Mutations in a helical minibinder against NrdR

The starting design is a 90-residue minibinder that lays three helices and a loop against a largely helical surface of NrdR, a bacterial transcriptional repressor. All structures and binding effects described here come from computed models of the complex, and none is measured.

Target sequence: MKCPFCGHLEDRVIDSRAGGAGEVIRRRRECASCERRFTTYERVEDILPTVVKKDGRRESFDRQKLVRGLRIACNKRPVSTDQIEAIADAIEREAQESERREILSTELGERVMNHLRTLDEVAYVRFASVYRSFRDIDQFMVELGKLVKAKAP

Starting design: DPIEKIIKIFEDIADFLEEYLENGEDFFESPSNSKKHRKRVAKYLKVLRLIIKVLKRLDRRNKGSKKSEKEQVREVLKVRETAQKEVKKQ

Structure prediction before any mutation:
Amino acid sequence: MKCPFCGHLEDRVIDSRAGGAGEVIRRRRECASCERRFTTYERVEDILPTVVKKDGRRESFDRQKLVRGLRIACNKRPVSTDQIEAIADAIEREAQESERREILSTELGERVMNHLRTLDEVAYVRFASVYRSFRDIDQFMVELGKLVKAKAP
Amino acid sequence: DPIEKIIKIFEDIADFLEEYLENGEDFFESPSNSKKHRKRVAKYLKVLRLIIKVLKRLDRRNKGSKKSEKEQVREVLKVRETAQKEVKKQ
Repeated sequence: MKCPFCGHLEDRVIDSRAGGAGEVIRRRRECASCERRFTTYERVEDILPTVVKKDGRRESFDRQKLVRGLRIACNKRPVSTDQIEAIADAIEREAQESERREILSTELGERVMNHLRTLDEVAYVRFASVYRSFRDIDQFMVELGKLVKAKAP
Repeated sequence: DPIEKIIKIFEDIADFLEEYLENGEDFFESPSNSKKHRKRVAKYLKVLRLIIKVLKRLDRRNKGSKKSEKEQVREVLKVRETAQKEVKKQ
């Protein structure tokens, strides 16, 4: 680690302690050249893929935009804020663990729909109708039929 | 009673589609495709409003009827199929 006092690149770790419920490791270091001591913090790098839109444009992965879309689809549905946040967390974690540089917006939408389908069928149809853009009217009609059959005795 | 429940669900979806068309953001579509996408959503809303209208008439006709819930669900599925066929003819 480059010494902040003299710029020498070598040091020794003289103490290590976990902090932040194990999310951060604090290290006390001593410069091999000037012998001054300094503290460094280690944490997992947060690497999220770039989102590739249908027209090829790229934008950063934006968790707040995802949460806003979920809130709109779940408006006036029996879906809690905690459930919406849990979906966003799961998708974000999946994206981080993939170690991919890019994700298609269509793939992201499919993941959201998979989570919504198990949570609330109406929110799923709302989201799919607007955000996935069913290929044609027949696909929309199939989804309506599924809602009807789910209400059968 | 199941027809009334289905009408409420379909009205919920129709109201959501209408709100999207008036004020909604396009999260997954590019601005260049927004107009075409909204035309598709408008078609879904039109069909759904037609289905709701027919189901409301059916519900009124079934008041005082002793039809089972299974029979009522079958009637709803037939209304959906008829509406789908009518839209394809246009």

Helix 1 runs from target Val148 across to Val130, and the loop after it reaches target Lys53 and Tyr131. Helices 2 and 3 cover the target's hydrophobic stretch from Phe134 to Val148. Each variant is built on and compared with the reference, the best design so far.

The first variant changes aspartate 12 to isoleucine and leucine 48 to arginine. Asp12, in helix 1, forms salt bridges with target Arg77 and Arg126, while Leu48, in helix 2, rests on target Leu144. Predicted affinity falls sharply. The binder has no reliable modelled placement, so its new contacts are unknown. A charge pushed into the hydrophobic patch at position 48 is a plausible cause, though neither mutation is tested alone.

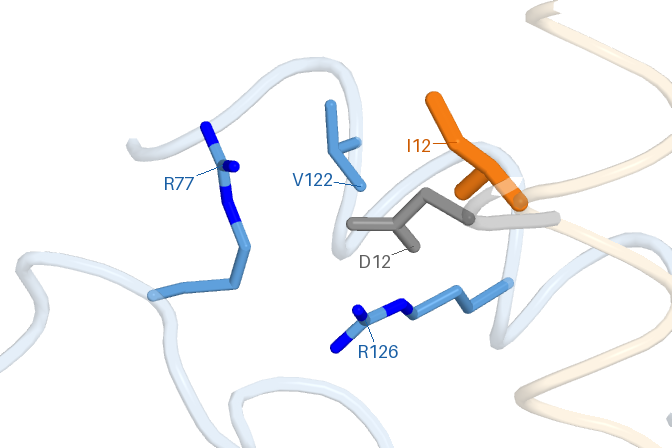
Aspartate 12 to isoleucine near target Arg77, Val122 and Arg126, with the old side chain gray, the new one orange and target residues blue. Dashes in these pictures mark polar contacts in a single prediction; the description keeps to bonds found in a majority of the models.

The next variant takes phenylalanine 28 to glutamine and valine 47 to phenylalanine. Loop residue Phe28 touches target Phe127 and Tyr131, and Val47 touches target Ile137 and Met141. In the model, the pair seems unfavorable to binding. Gln28 moves to hydrogen-bond around target Glu59, Phe47 keeps only Ile137, and binder Glu29 loses its salt bridge. Either the rearranged loop or the bulk at 47 could be responsible.

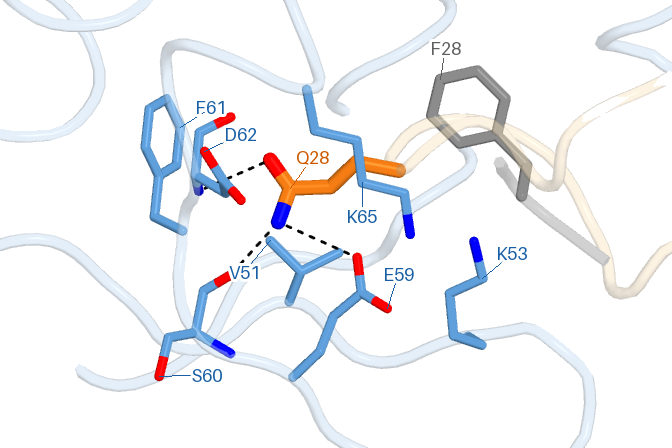
Phenylalanine 28 to glutamine near target Lys53, Glu59 and Phe61, with the old binder laid onto the new pose.

Tyrosine 20 to valine comes with glutamate 29 to isoleucine. Tyr20 leans on target Val130, and Glu29 pairs with target Lys54. The variant is predicted to be affinity-preserving. Val20 still reaches Val130, while Ile29 takes over target Phe127 and Tyr131 from binder Phe28. The loop appears to trade one hydrophobic anchor for another.

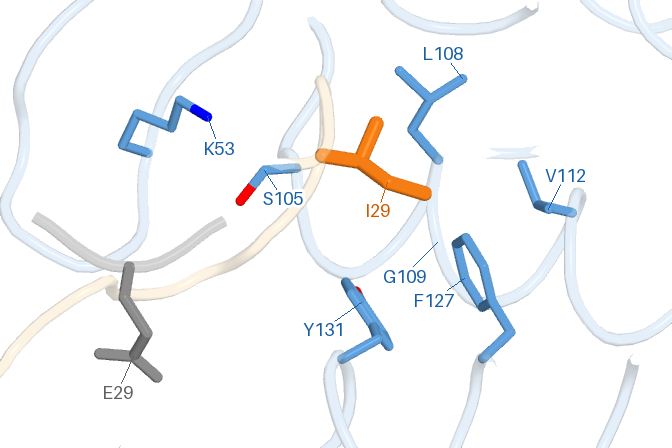
Glutamate 29 to isoleucine near target Leu108, Phe127 and Tyr131, with the old binder laid onto the new pose.

Serine 30 to alanine and leucine 77 to phenylalanine alter, respectively, a hydrogen-bond partner of target Asp55 and a helix 3 contact with target Val148 and Lys149. Think of this as neutral for predicted binding. Ala30 only grazes target Val130 and Tyr131, and Phe77 adds target Gly145, so small losses and gains may cancel.

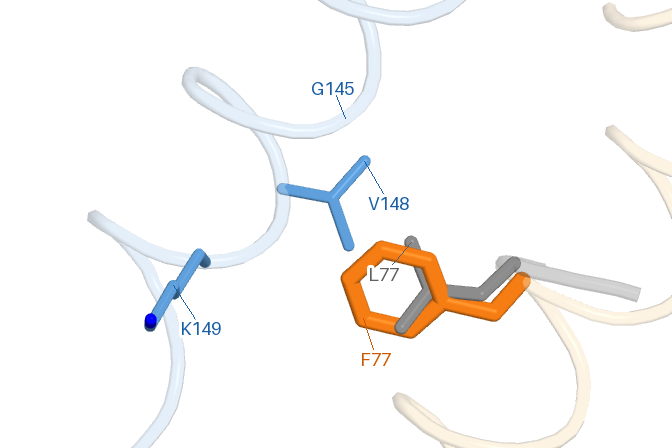
Leucine 77 to phenylalanine beside target Gly145, Val148 and Lys149.

Another variant changes tyrosine 44 to leucine and glutamine 84 to lysine. Tyr44 sits among target Phe134, Ile137 and Phe140, with a hydrogen bond to the Phe134 backbone, and Gln84 hydrogen-bonds to target Asp138. Computed affinity stays level. Leu44 meets target Ser129 and Phe140, and Lys84 forms a salt bridge with Asp138, so each probably covers much of the old role.

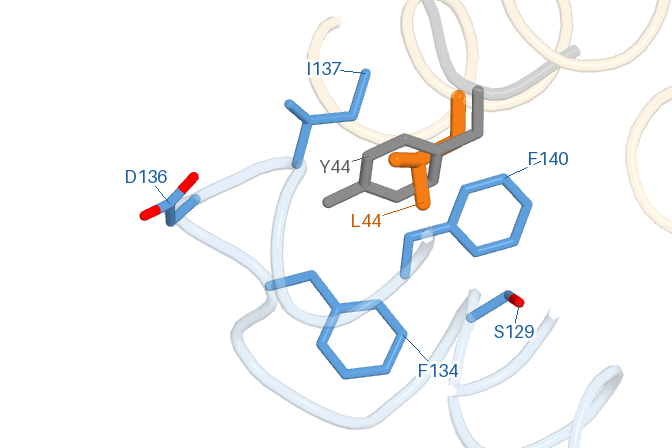
Tyrosine 44 to leucine among target Ser129, Phe134, Ile137 and Phe140.

Proline 2 to valine is paired with aspartate 12 to leucine. Pro2 has no lasting target contact, and Asp12 bridges to target Arg77 and Arg126. The pair seems favorable to modelled binding and becomes the reference. Val2 brushes target Lys151, while Leu12 lies against target Lys76 and hydrogen-bonds through its backbone to Arg126. The carbon stem of a lysine can suit a hydrophobic neighbor, which may explain the gain, although Val2 could contribute.

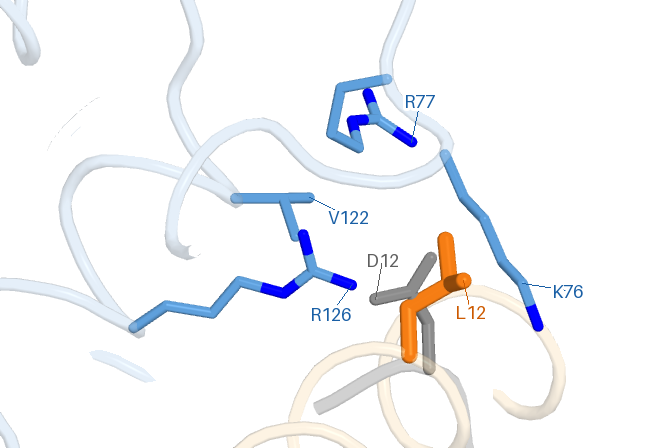
Aspartate 12 to leucine beside target Lys76, Arg77 and Arg126.

Next come tyrosine 44 to isoleucine and arginine 80 to glutamate. Tyr44 contacts target Phe134, Ile137 and Phe140, and Arg80, in helix 3, touches target Gly145 and hydrogen-bonds to the Met141 backbone. The prediction classes the variant as affinity-preserving. Ile44 keeps both phenylalanines, and Glu80 lies along target Met141 and Leu144. Tolerance of the reversal suggests that charge matters little at 80.

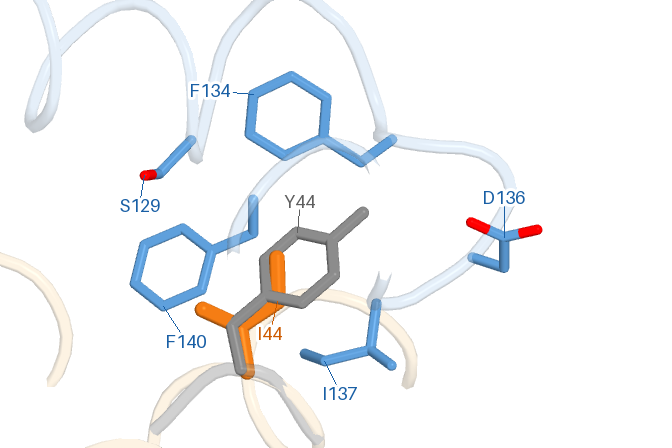
Tyrosine 44 to isoleucine among target Phe134, Ile137 and Phe140.

Phenylalanine 27 to methionine accompanies arginine 40 to lysine. Phe27 rests on target Lys65 and Tyr131, while Arg40 only skims target Ser133 and Phe134. The change can be regarded as neutral for computed binding. Met27 loses the ring's packing but retains a backbone hydrogen bond to target Lys53, and Lys40 bonds to the target Arg135 backbone. The ring appears dispensable in this combination.

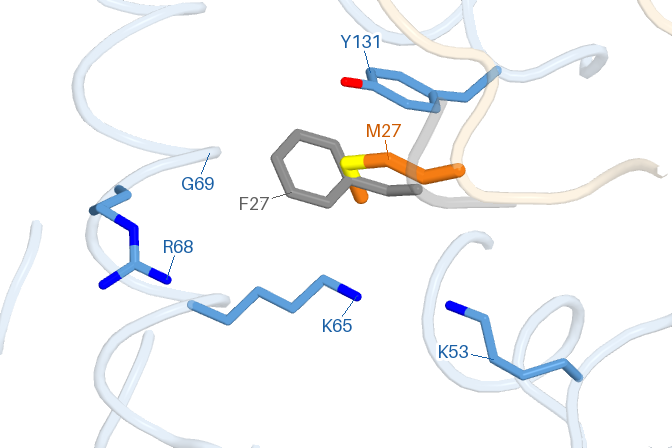
Phenylalanine 27 to methionine near target Lys53, Lys65 and Tyr131.

Tyrosine 44 to methionine and arginine 80 to methionine revisit the residues facing target Phe134, Ile137 and Phe140, and target Met141 and Gly145, respectively. Predicted affinity rises, and both mutations enter the reference. Met44 fits against target Ser129, Phe134 and Phe140, Met80 spans target Met141, Leu144 and Val148, and helix 1 also gains contacts. Flexible nonpolar chains probably follow this surface well, but the credit cannot be divided.

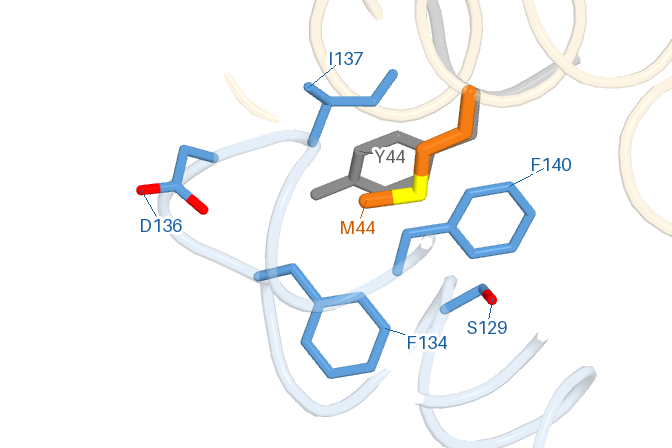
Tyrosine 44 to methionine among target Ser129, Phe134 and Phe140.

Isoleucine 6 to valine is combined with glutamine 84 to lysine. Ile6 touches target Val148, and Gln84 engages target Asp138 and Met141. The pair seems inconsequential for predicted binding. Both positions keep their partners, and the Lys84 salt bridge again appears to offer no advantage over a hydrogen bond.

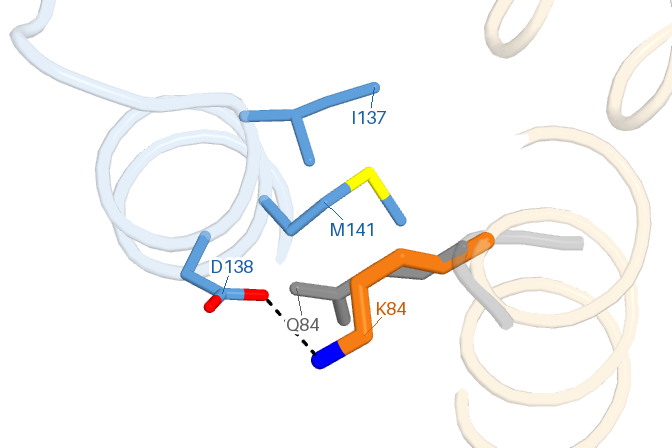
Glutamine 84 to lysine beside target Ile137, Asp138 and Met141.

Isoleucine 6 to valine then comes with isoleucine 51 to leucine, at positions touching target Val148 and Met141, respectively. The variant is modelled as affinity-preserving. Both contacts persist, suggesting that these sites accept similar aliphatic side chains.

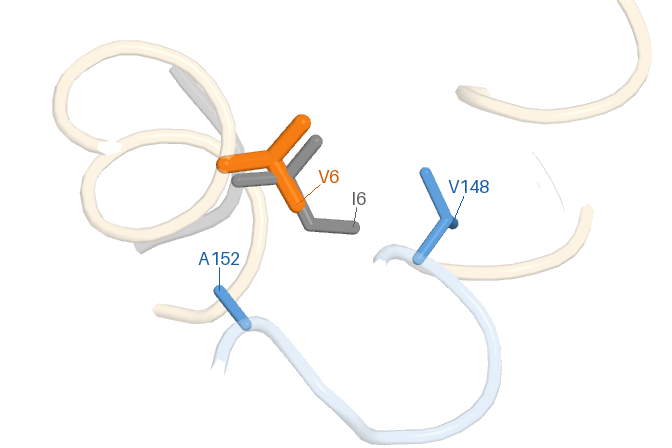
Isoleucine 6 to valine beside target Val148 and Ala152.

The following variant changes aspartate 26 to asparagine and methionine 44 to lysine. Asp26 scarcely reaches target Lys53 and Lys65, and Met44 contacts target Ser129, Phe134 and Phe140. Think of it as another neutral change in modelled binding. Asn26 stays peripheral, while Lys44 lies across target Phe134, Ile137 and Phe140 and hydrogen-bonds to the Ser129 backbone. Its carbon chain probably stands in for methionine.

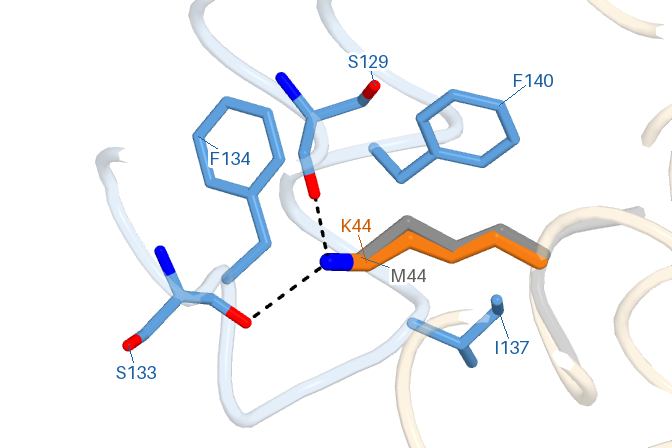
Methionine 44 to lysine among target Ser129, Phe134, Ile137 and Phe140.

Phenylalanine 16 to tyrosine is joined by phenylalanine 28 to aspartate. Phe16, in helix 1, contacts target Ile72, Arg126 and Val130, and Phe28 contacts target Leu66, Leu108, Phe127 and Tyr131. Computed affinity rises, making this the reference. Tyr16 adds target Ala73 and Phe127, whereas Asp28 makes no stable contact. Broader packing at 16 may outweigh the lost loop anchor, though the mutations are not separated.

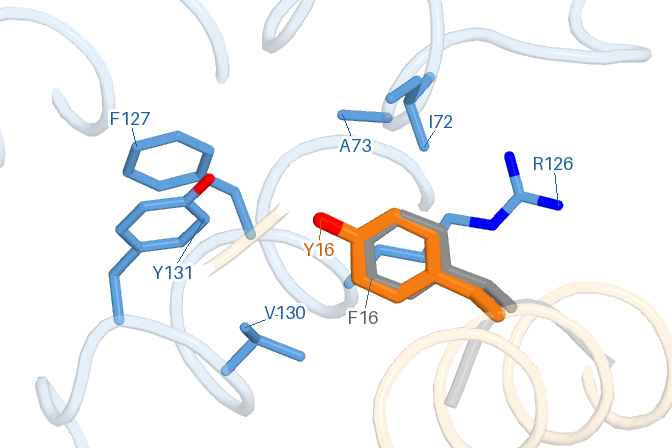
Phenylalanine 16 to tyrosine among target Ile72, Ala73, Arg126, Phe127 and Val130.

Isoleucine 6 to methionine and leucine 48 to tryptophan replace residues now touching target Val148 and Phe140, respectively. The pair seems strongly unfavorable to predicted binding. Met6 adds target Leu144 and Trp48 still meets Phe140, but the binder shifts, and its Phe10 loses Val148. The tryptophan may be too large for its site, although an effect of Met6 cannot be excluded.

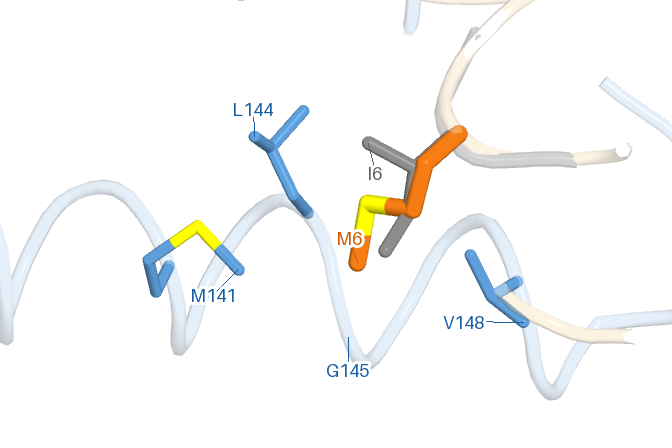
Isoleucine 6 to methionine near target Leu144 and Val148, with the old binder laid onto the new pose.

Lysine 5 to threonine is paired with histidine 37 to glutamine. Lys5 grazes target Ala152, and His37, in helix 2, touches target Arg132 and hydrogen-bonds to the Val130 backbone. The variant is predicted to preserve affinity. Thr5 meets target Lys151, and Gln37 keeps the backbone bond and adds one to target Ser133, apparently filling histidine's polar role.

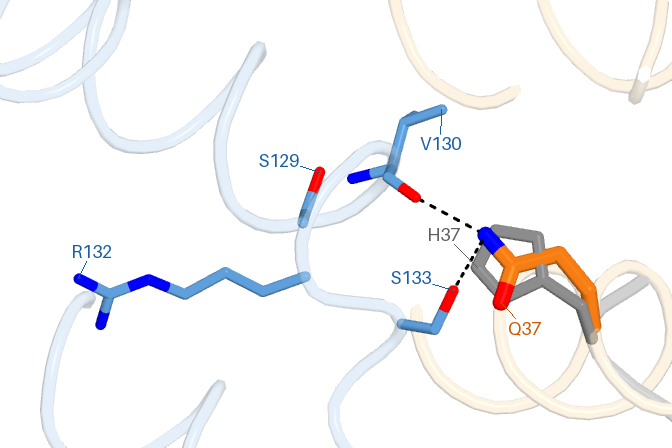
Histidine 37 to glutamine beside target Val130, Arg132 and Ser133.

The best design carries Val2, Leu12, Tyr16, Asp28, Met44 and Met80. It is predicted to bind far better than the starting design, with a confidently modelled interface.

Final design: DVIEKIIKIFELIADYLEEYLENGEDFDESPSNSKKHRKRVAKMLKVLRLIIKVLKRLDRRNKGSKKSEKEQVREVLKVMETAQKEVKKQ

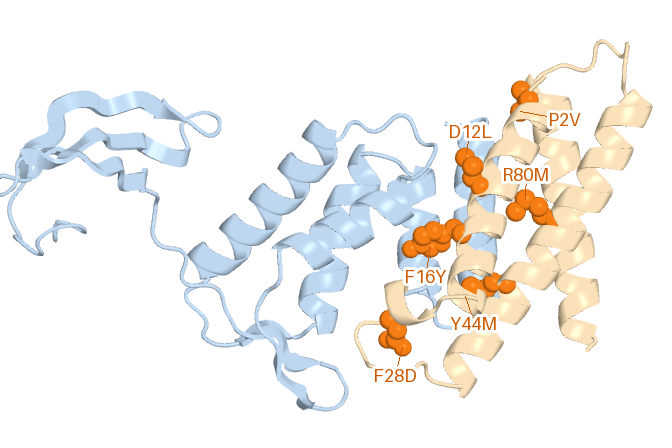
The final complex, with the target pale blue, the binder pale orange and the mutated side chains as orange spheres.

The predictions favor a binder that covers NrdR with hydrophobic helical faces. On helix 1, Ile6, Ile9, Phe10 and Ile13 supply nonpolar packing, with leucine at 12 against target Lys76 and tyrosine at 16 between target Ile72 and Val130. Binder Val47, Leu48, Ile51, Val76, Leu77 and Met80 cover the target helix from Ile137 to Val148 with moderately sized hydrophobic side chains. Position 44 accepts several residues with enough nonpolar surface for target Phe140, and methionine is favored there alongside Met80.

At the edges, the models accept a hydrogen-bond donor at binder position 37 for the target Val130 backbone, and glutamine or lysine at 84 for target Asp138. The binder's loop aromatics appear replaceable, although Gln28 with Phe47 fares worse. The main thing to avoid is a large or charged residue at 48, since both steep predicted losses include one, each alongside a second mutation.